# Antibody Fv variants against the Montyvirus minor tail protein

The target was the minor tail protein of Montyvirus: MIRTALMNVGKLFEDRNKRVLDLFEQRLIDLAVDSRAQLSTAEADMRDASRNSGSKVKIEKAMEEYEIRKATIKVVDGLIGDLNAIMQRVHLGG

The starting Fv was: VH: QVQLQESGPGLVKPSETLSLTCTVSGFSVTYYAGHWVRQAPGKGLEWLGVINTRGTTAYNTPFTSRLTISVDTSKNQFSLKLSSVTAADTAVYYCARSVLTEFDHWGQGTLVTVSS VL: EIVLTQSPDFQSVTPKEKVTITCRASQSIKLALHWYQQKPDQSPKLLIKHAAYLESGIPSRFSGSGSGTDFTLTINSLEAEDAATYYCQQWYGVLATFGQGTKLEIK

The predicted pose of the binder on its target:
Amino acid sequence: MIRTALMNVGKLFEDRNKRVLDLFEQRLIDLAVDSRAQLSTAEADMRDASRNSGSKVKIEKAMEEYEIRKATIKVVDGLIGDLNAIMQRVHLGG
Amino acid sequence: QVQLQESGPGLVKPSETLSLTCTVSGFSVTYYAGHWVRQAPGKGLEWLGVINTRGTTAYNTPFTSRLTISVDTSKNQFSLKLSSVTAADTAVYYCARSVLTEFDHWGQGTLVTVSS
Amino acid sequence: EIVLTQSPDFQSVTPKEKVTITCRASQSIKLALHWYQQKPDQSPKLLIKHAAYLESGIPSRFSGSGSGTDFTLTINSLEAEDAATYYCQQWYGVLATFGQGTKLEIK
Repeated sequence: MIRTALMNVGKLFEDRNKRVLDLFEQRLIDLAVDSRAQLSTAEADMRDASRNSGSKVKIEKAMEEYEIRKATIKVVDGLIGDLNAIMQRVHLGG
Repeated sequence: QVQLQESGPGLVKPSETLSLTCTVSGFSVTYYAGHWVRQAPGKGLEWLGVINTRGTTAYNTPFTSRLTISVDTSKNQFSLKLSSVTAADTAVYYCARSVLTEFDHWGQGTLVTVSS
Repeated sequence: EIVLTQSPDFQSVTPKEKVTITCRASQSIKLALHWYQQKPDQSPKLLIKHAAYLESGIPSRFSGSGSGTDFTLTINSLEAEDAATYYCQQWYGVLATFGQGTKLEIK
């Protein structure tokens, strides 16, 4: 009875930790896909601003947005790479 | 049990739109990104695209003009539409889910033949 | 786009021997490399994730190694049921890709 109850609690802990990790992984993947779509939009906006003879300020604003999106993608891709490495280490060490 | 199941017409005429639905159980389309992958007879696996849990999509480069992936959260389904098909689109179509960057569960696949 | 190139395309192997299959990425994908087994008329099955982590329920004769651009799938003591096509896969950027596949046959 008590040993079985302790084993059931241990299983619940493992299950909860897996669900939390899965959620974090999915939020990171959501951010990665969203960031690529946002970059595509920023590229189009930058092209439109240049083609429509926009003001210097408008063109510079579009370029700034594009660079922000590029930097975001670099960080997100880095985190995905790091998480893949962490997941390998945790499982191999476990 | 995590399960994915493809459904849709097995025969599509050239120039028409191929339409498939992936019905999932054991998880929600709001918690895992969904993918479409295809395999022409005797050929390798070809990734088509993804829809994330927020409904944002990314498509493999050759398909950007013809492919639409969508999600119906109320039915726990995600779907594929591929317009203007030719014989080159004849393949087994799989849906799959991703965890981080790996695809841990796949549907059984459905053959779609493009033929007059 | 990240291209994955597998080697060899085809290998015929005697049971109980060690099999090595390689996958090379066109740019670094760190450890974001995954291996699949596909038997005839079946969907792909995840074997190894994160380059070296064995998926639950997969026999311990399967192992993976590598990082960056060079990855290896190893089957220690091949069994007849391991006759299949093997694919590597990445999704480090927004576009996922598969290797061209390695068909493994039993002599």

All structures and outcomes here were predicted by a model rather than measured, and real binding may differ.

## CDR-H3 and the target's Gln26

The first design carried H:p.Val99Lys (H: and L: mark the binder's heavy and light chains, each numbered sequentially; unprefixed residues are the target's). H:Val99 had made a backbone hydrogen bond to Gln26. With this substitution, the binder's predicted hold tightened greatly, and the design became the baseline. Lysine kept that bond and added salt bridges to Asp22 and Glu25, probably supplying the charge this acidic patch lacked. Nearby contacts also shifted, with H:Tyr31 engaging Leu23, Gln26 and Arg27.

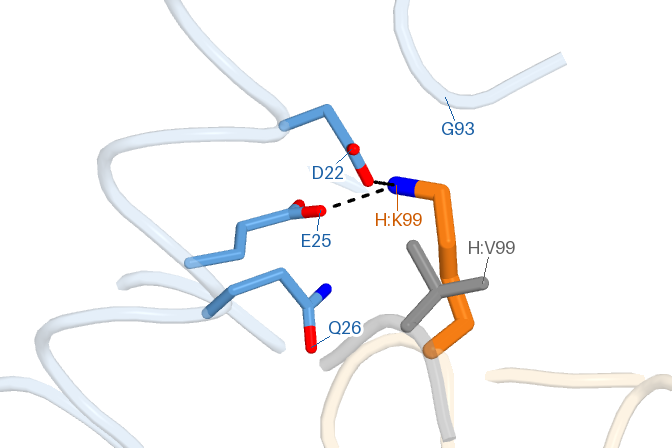
H:p.Val99Lys, with the old side chain gray, the new one orange, and the target's Asp22, Glu25 and Gln26 blue. Dashes in these pictures mark polar contacts in a single prediction; the text goes by what most predictions agree on, which may be fewer bonds.

## CDR-L2 and the target's Gln88

L:p.Ala52Tyr replaced an alanine resting against Gln88. It produced much weaker predicted binding. Tyrosine reached no new partner, while H:Tyr31 lost contacts. The ring may have been too bulky, though the contacts did not establish this.

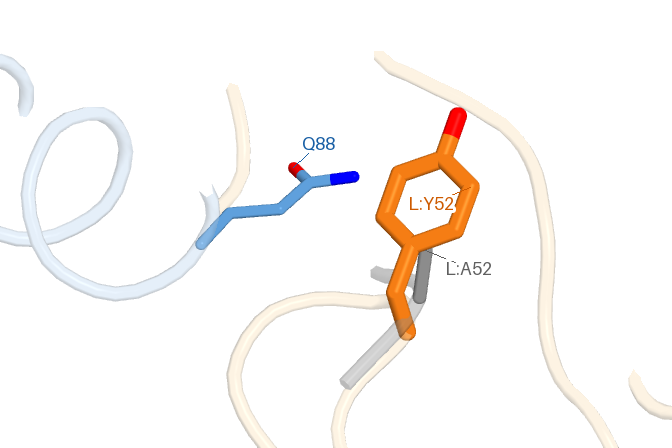
L:p.Ala52Tyr beside Gln88.

Next door, L:p.Ala51Lys changed a residue that only grazed Gln88. This sequence was predicted to bind far more loosely. Lysine remained just as peripheral, and small shifts elsewhere, including L:Leu31 leaving Asn84, did not clearly explain the drop.

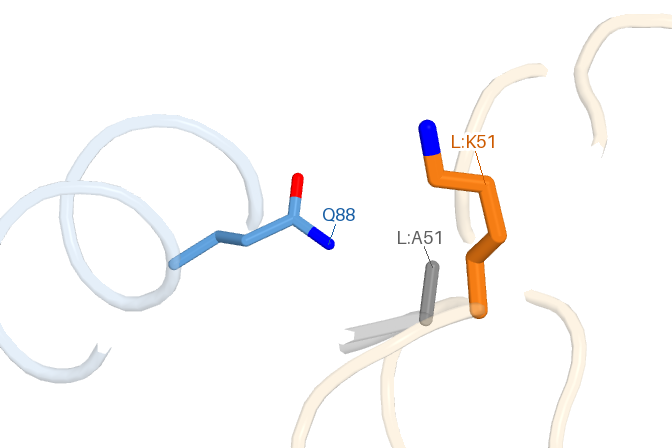
L:p.Ala51Lys beside Gln88.

## The heavy chain along the acidic helix

H:p.Lys99His exchanged the lysine paired with Asp22 and Glu25. Next to the baseline, the variant bound far worse in the model. Histidine reached both acids through hydrogen bonds instead of salt bridges. Since histidine is mostly neutral at physiological pH, this suggested that charge mattered more than polarity alone.

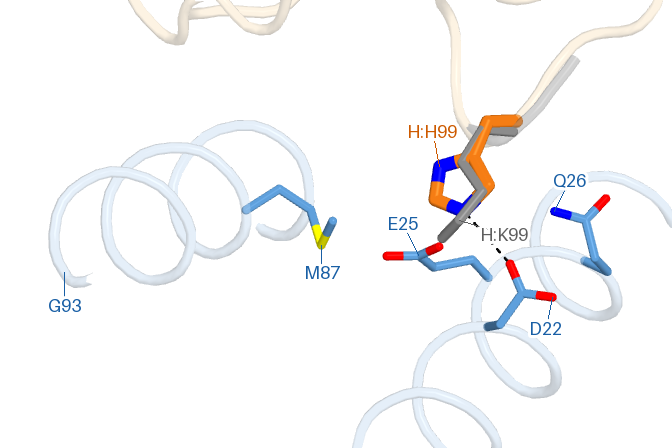
H:p.Lys99His with Asp22, Glu25 and Gln26.

H:p.Asn52Tyr removed an asparagine that hydrogen-bonded to Asp34 and the Asp30 backbone and lay against Val33. The predicted hold loosened sharply. The model could not place the variant reliably, so its contacts were unknown. A large ring plausibly could not fit where the compact amide had.

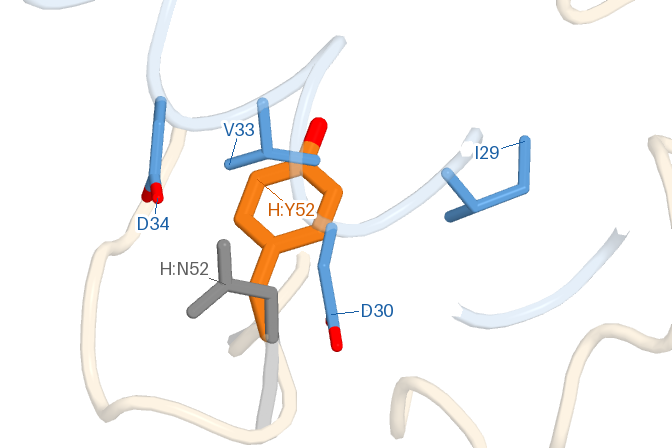
H:p.Asn52Tyr laid onto the earlier design's pose, with Ile29, Asp30, Val33 and Asp34.

H:p.Thr53Glu + L:p.Tyr53Trp altered a threonine hydrogen-bonded to Asp30 and a tyrosine touching His91. The pair produced much weaker predicted binding, with no dependable docking arrangement. Repulsion between glutamate and Asp30 was a reasonable suspect, but neither substitution was tested alone.

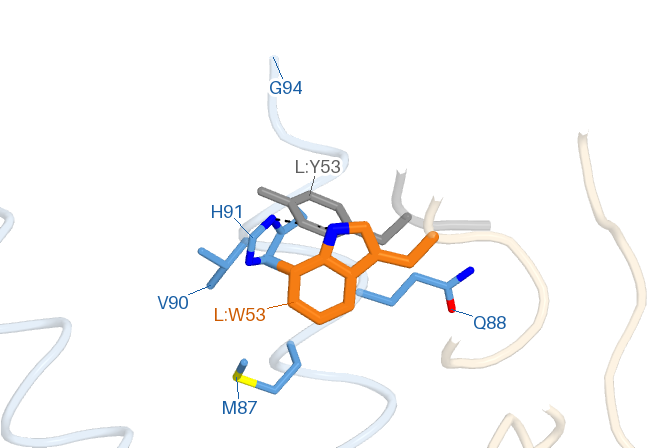
L:p.Tyr53Trp with Met87, Gln88 and His91.

## The CDR3 loops at Arg36 and Asn84

L:p.Val94Asp replaced a valine lying against Arg36. The sequence was predicted to bind about as tightly as before, and the baseline stayed. Aspartate added a salt bridge to Arg36, while H:Tyr31 lost some contacts. Perhaps the ion pair only repaid the cost of stripping water from its charges.

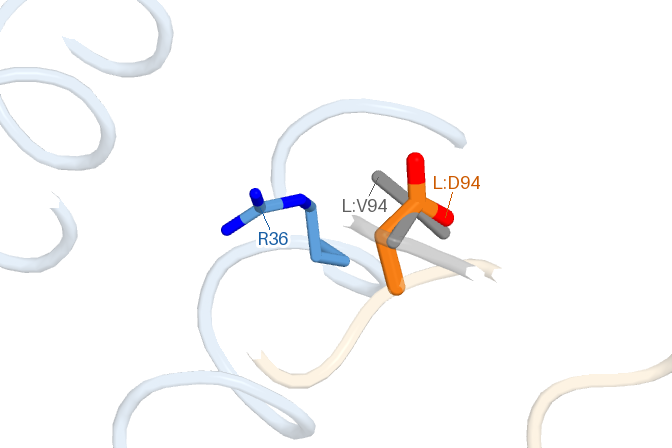
L:p.Val94Asp beside Arg36.

H:p.Thr101His changed a threonine hydrogen-bonded to Asn84. Next to the baseline, the variant was predicted to bind worse. Histidine kept the bond and reached Ile80, while heavy-chain contacts around Gln26 and Arg27 rearranged. Accommodating the ring may have disturbed the fit.

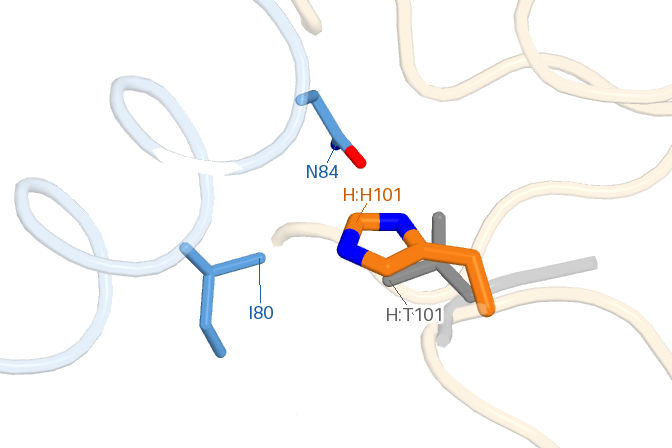
H:p.Thr101His with Ile80 and Asn84.

H:p.Thr101Ser put a smaller residue at the same Asn84 contact. The modelled hold loosened. Serine also preserved the bond, although H:Tyr31 lost its bonds to Leu23 and Arg27. Since both replacements fell short, threonine's branched shape may have helped position the loop.

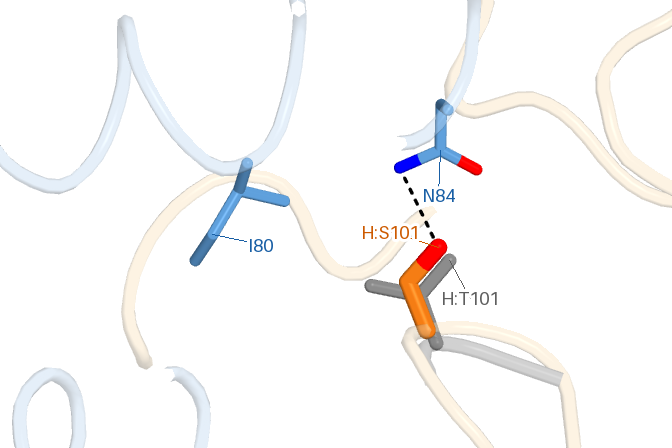
H:p.Thr101Ser with Ile80 and Asn84.

## Aromatic positions facing the target's helices

L:p.Tyr53Val replaced the ring that touched His91. It produced tighter predicted binding and joined H:Lys99 in the baseline. Valine nestled against Gln88, His91 and Leu92, although L:Leu31 lost touch with Asn84. A compact hydrophobic group apparently suited this stretch of helix.

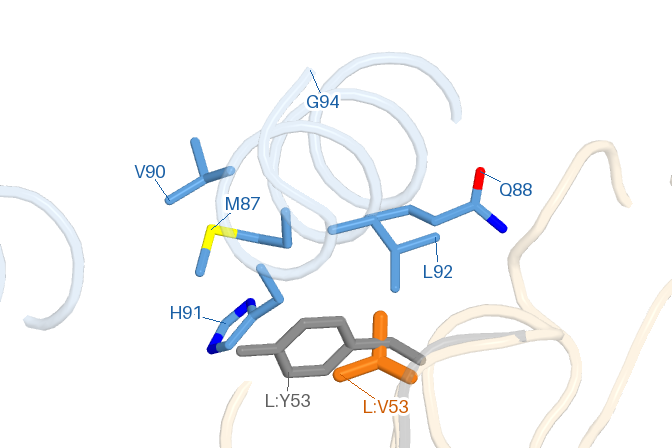
L:p.Tyr53Val with Gln88, His91 and Leu92.

H:p.Tyr31Ser + L:p.Trp91Gly removed two aromatic side chains. The tyrosine had contacted Asp22, Leu23, Gln26 and Arg27, and the tryptophan Ile29 and Val33. The sequence bound more tightly in the model, and both substitutions were carried forward.

H:Ser31 scarcely met Gln26, but L:Gly91 made a backbone hydrogen bond to Asn84. The backbones of H:Ala33 and H:Ser98 regained bonds to Gln26, as did H:Thr53 to Arg27. Less bulk may have let the loops settle better, though the credit could not be divided.

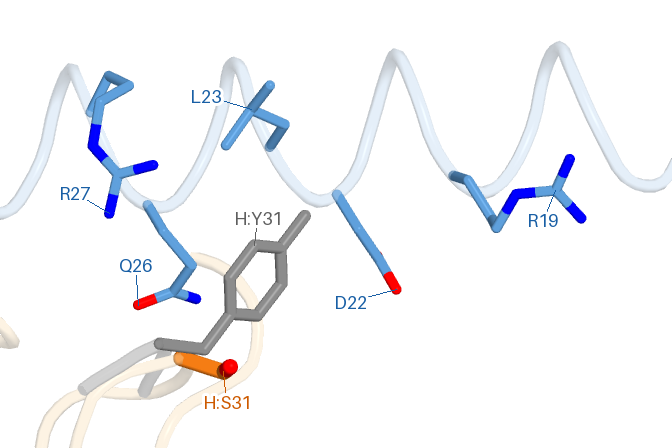
H:p.Tyr31Ser with Asp22, Leu23, Gln26 and Arg27.

## CDR-H3 between the helices

H:p.Leu100Gln changed a leucine seated among Glu25, Ile29, Leu83 and Asn84. Next to the updated baseline, the variant was expected to bind worse. Glutamine touched only Glu25 and Leu83. H:Lys99 lost its bridge to Glu25, and H:Thr101 and L:Gly91 lost their bonds to Asn84. Leucine therefore seemed to be a hydrophobic anchor supporting the polar contacts around it.

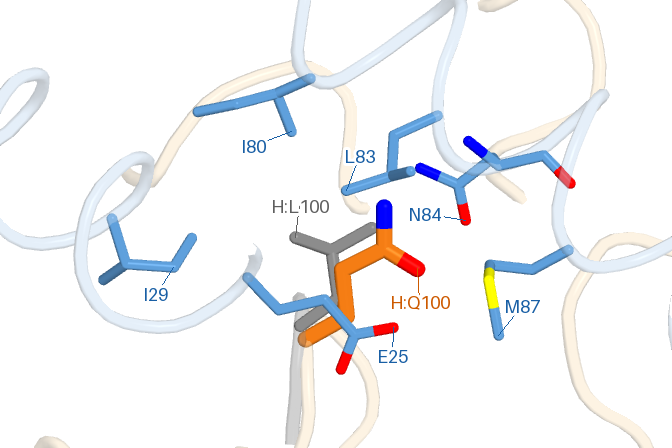
H:p.Leu100Gln with Glu25, Ile29, Leu83 and Asn84.

## CDR-H2, CDR-L3 and CDR-H1

H:p.Arg54Lys replaced an arginine that formed salt bridges with Asp30 and Asp34 but sat near the positive Arg27. The predicted hold was essentially unchanged, and arginine stayed. Lysine bridged only Asp34 and avoided Arg27, so lost attraction may have balanced relieved repulsion.

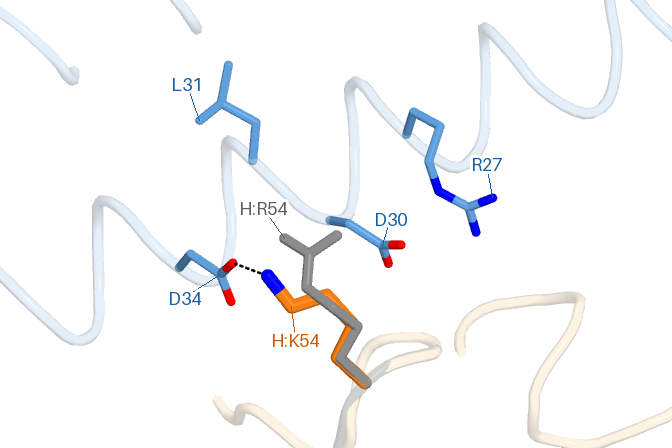
H:p.Arg54Lys with Arg27, Asp30 and Asp34.

L:p.Tyr92Trp enlarged a ring lying over Asp77, Gly78 and Gly81. It left predicted binding about the same and was not kept. Tryptophan covered the same residues, while L:Lys30 slipped off Gly81. Either flat ring seemed suited to the surface these glycines left open.

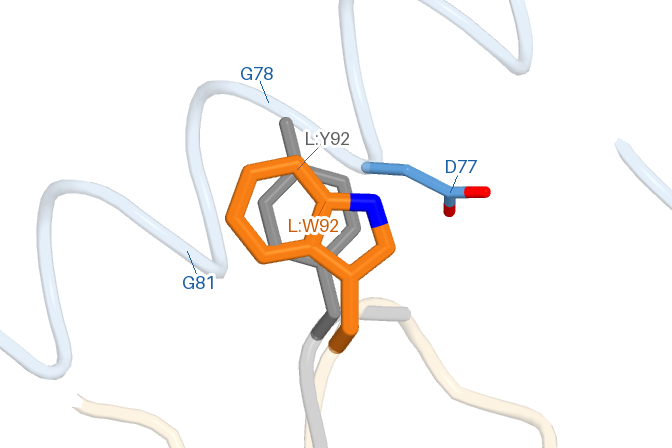
L:p.Tyr92Trp with Asp77, Gly78 and Gly81.

H:p.Arg54Met + L:p.Leu95Phe changed the arginine paired with Asp30 and Asp34 and a leucine touching Arg36. The sequence bound with similar computed tightness, leaving the baseline in place. Methionine merely brushed Asp30, and phenylalanine still met Arg36. The salt bridges looked dispensable, unless phenylalanine compensated.

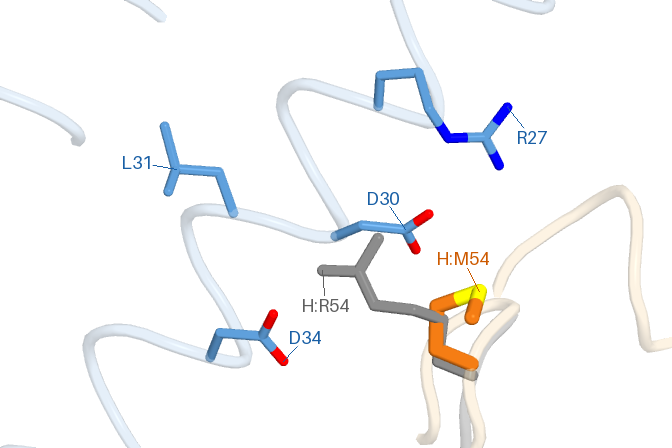
H:p.Arg54Met with Arg27, Asp30 and Asp34.

H:p.Ser31Glu + L:p.Gly93Phe altered a serine that grazed Gln26 and a glycine that grazed Asp77 and Ile80. Next to the baseline, the variant was predicted to bind about equally well, and it was not adopted. Glutamate stayed marginal, while phenylalanine leaned on Asp77. Losses elsewhere, including the bond from L:Gly91 to Asn84, may have offset that contact.

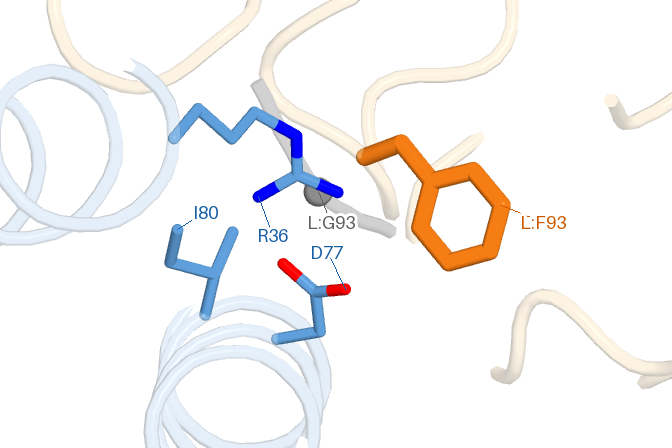
L:p.Gly93Phe with Arg36, Asp77 and Ile80.

H:p.Thr53Asn + H:p.Arg54Gly replaced the threonine bonded to Arg27 and Asp30 and the arginine bridging Asp30 and Asp34. The modelled hold hardly changed, and the baseline stood. Asparagine preserved most of threonine's contacts, while glycine scarcely reached Asp30. Again, relief from Arg27 may have paid for the missing salt bridges.

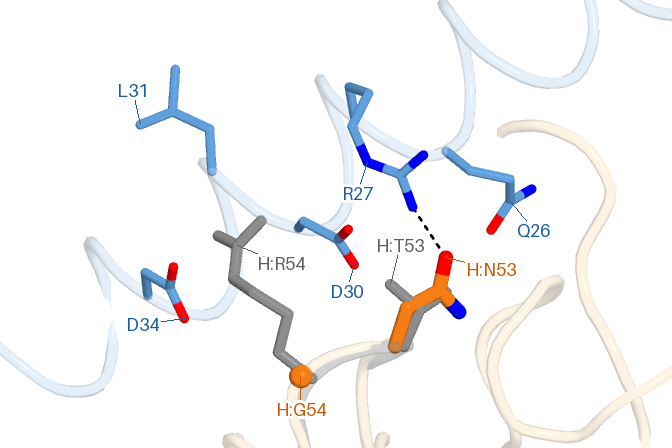
H:p.Thr53Asn + H:p.Arg54Gly with Arg27, Asp30 and Asp34.

## The whole interface

The best design combined H:p.Tyr31Ser + H:p.Val99Lys + L:p.Tyr53Val + L:p.Trp91Gly. It had a confidently modelled interface and was predicted to bind far better than the start.

Its sequence was: VH: QVQLQESGPGLVKPSETLSLTCTVSGFSVTSYAGHWVRQAPGKGLEWLGVINTRGTTAYNTPFTSRLTISVDTSKNQFSLKLSSVTAADTAVYYCARSKLTEFDHWGQGTLVTVSS VL: EIVLTQSPDFQSVTPKEKVTITCRASQSIKLALHWYQQKPDQSPKLLIKHAAVLESGIPSRFSGSGSGTDFTLTINSLEAEDAATYYCQQGYGVLATFGQGTKLEIK

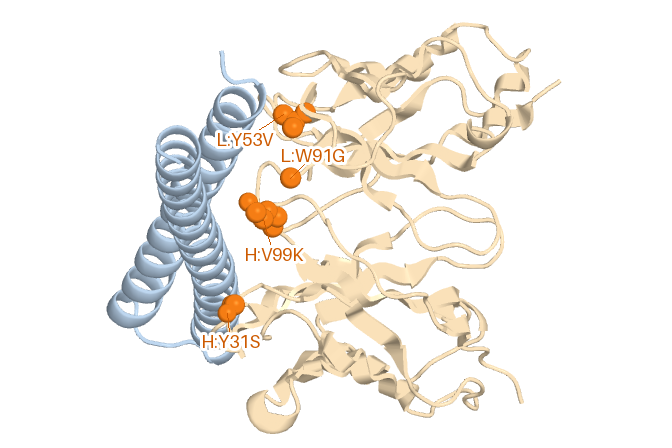
The final complex, with the target pale blue, the binder pale orange and side chains differing from the start as orange spheres.

The predictions favored an interface centered on CDR-H3: positive H:Lys99 facing Asp22 and Glu25, hydrophobic H:Leu100 between Ile29 and Leu83, and H:Thr101 bonded to Asn84. Around it they preferred the compact amide of H:Asn52, a small hydrophobic residue like L:Val53, and the small H:Ser31 and L:Gly91, tested only together. H:Arg54 and the stretch from L:Tyr92 to L:Leu95 tolerated the substitutions tried, without clear gain.

They disfavored losing the charge of H:Lys99, making H:Leu100 polar, resizing H:Thr101, or putting large side chains in place of H:Asn52, L:Ala51 or L:Ala52. Less certainly, they also argued against placing an acidic residue opposite the target's Asp30.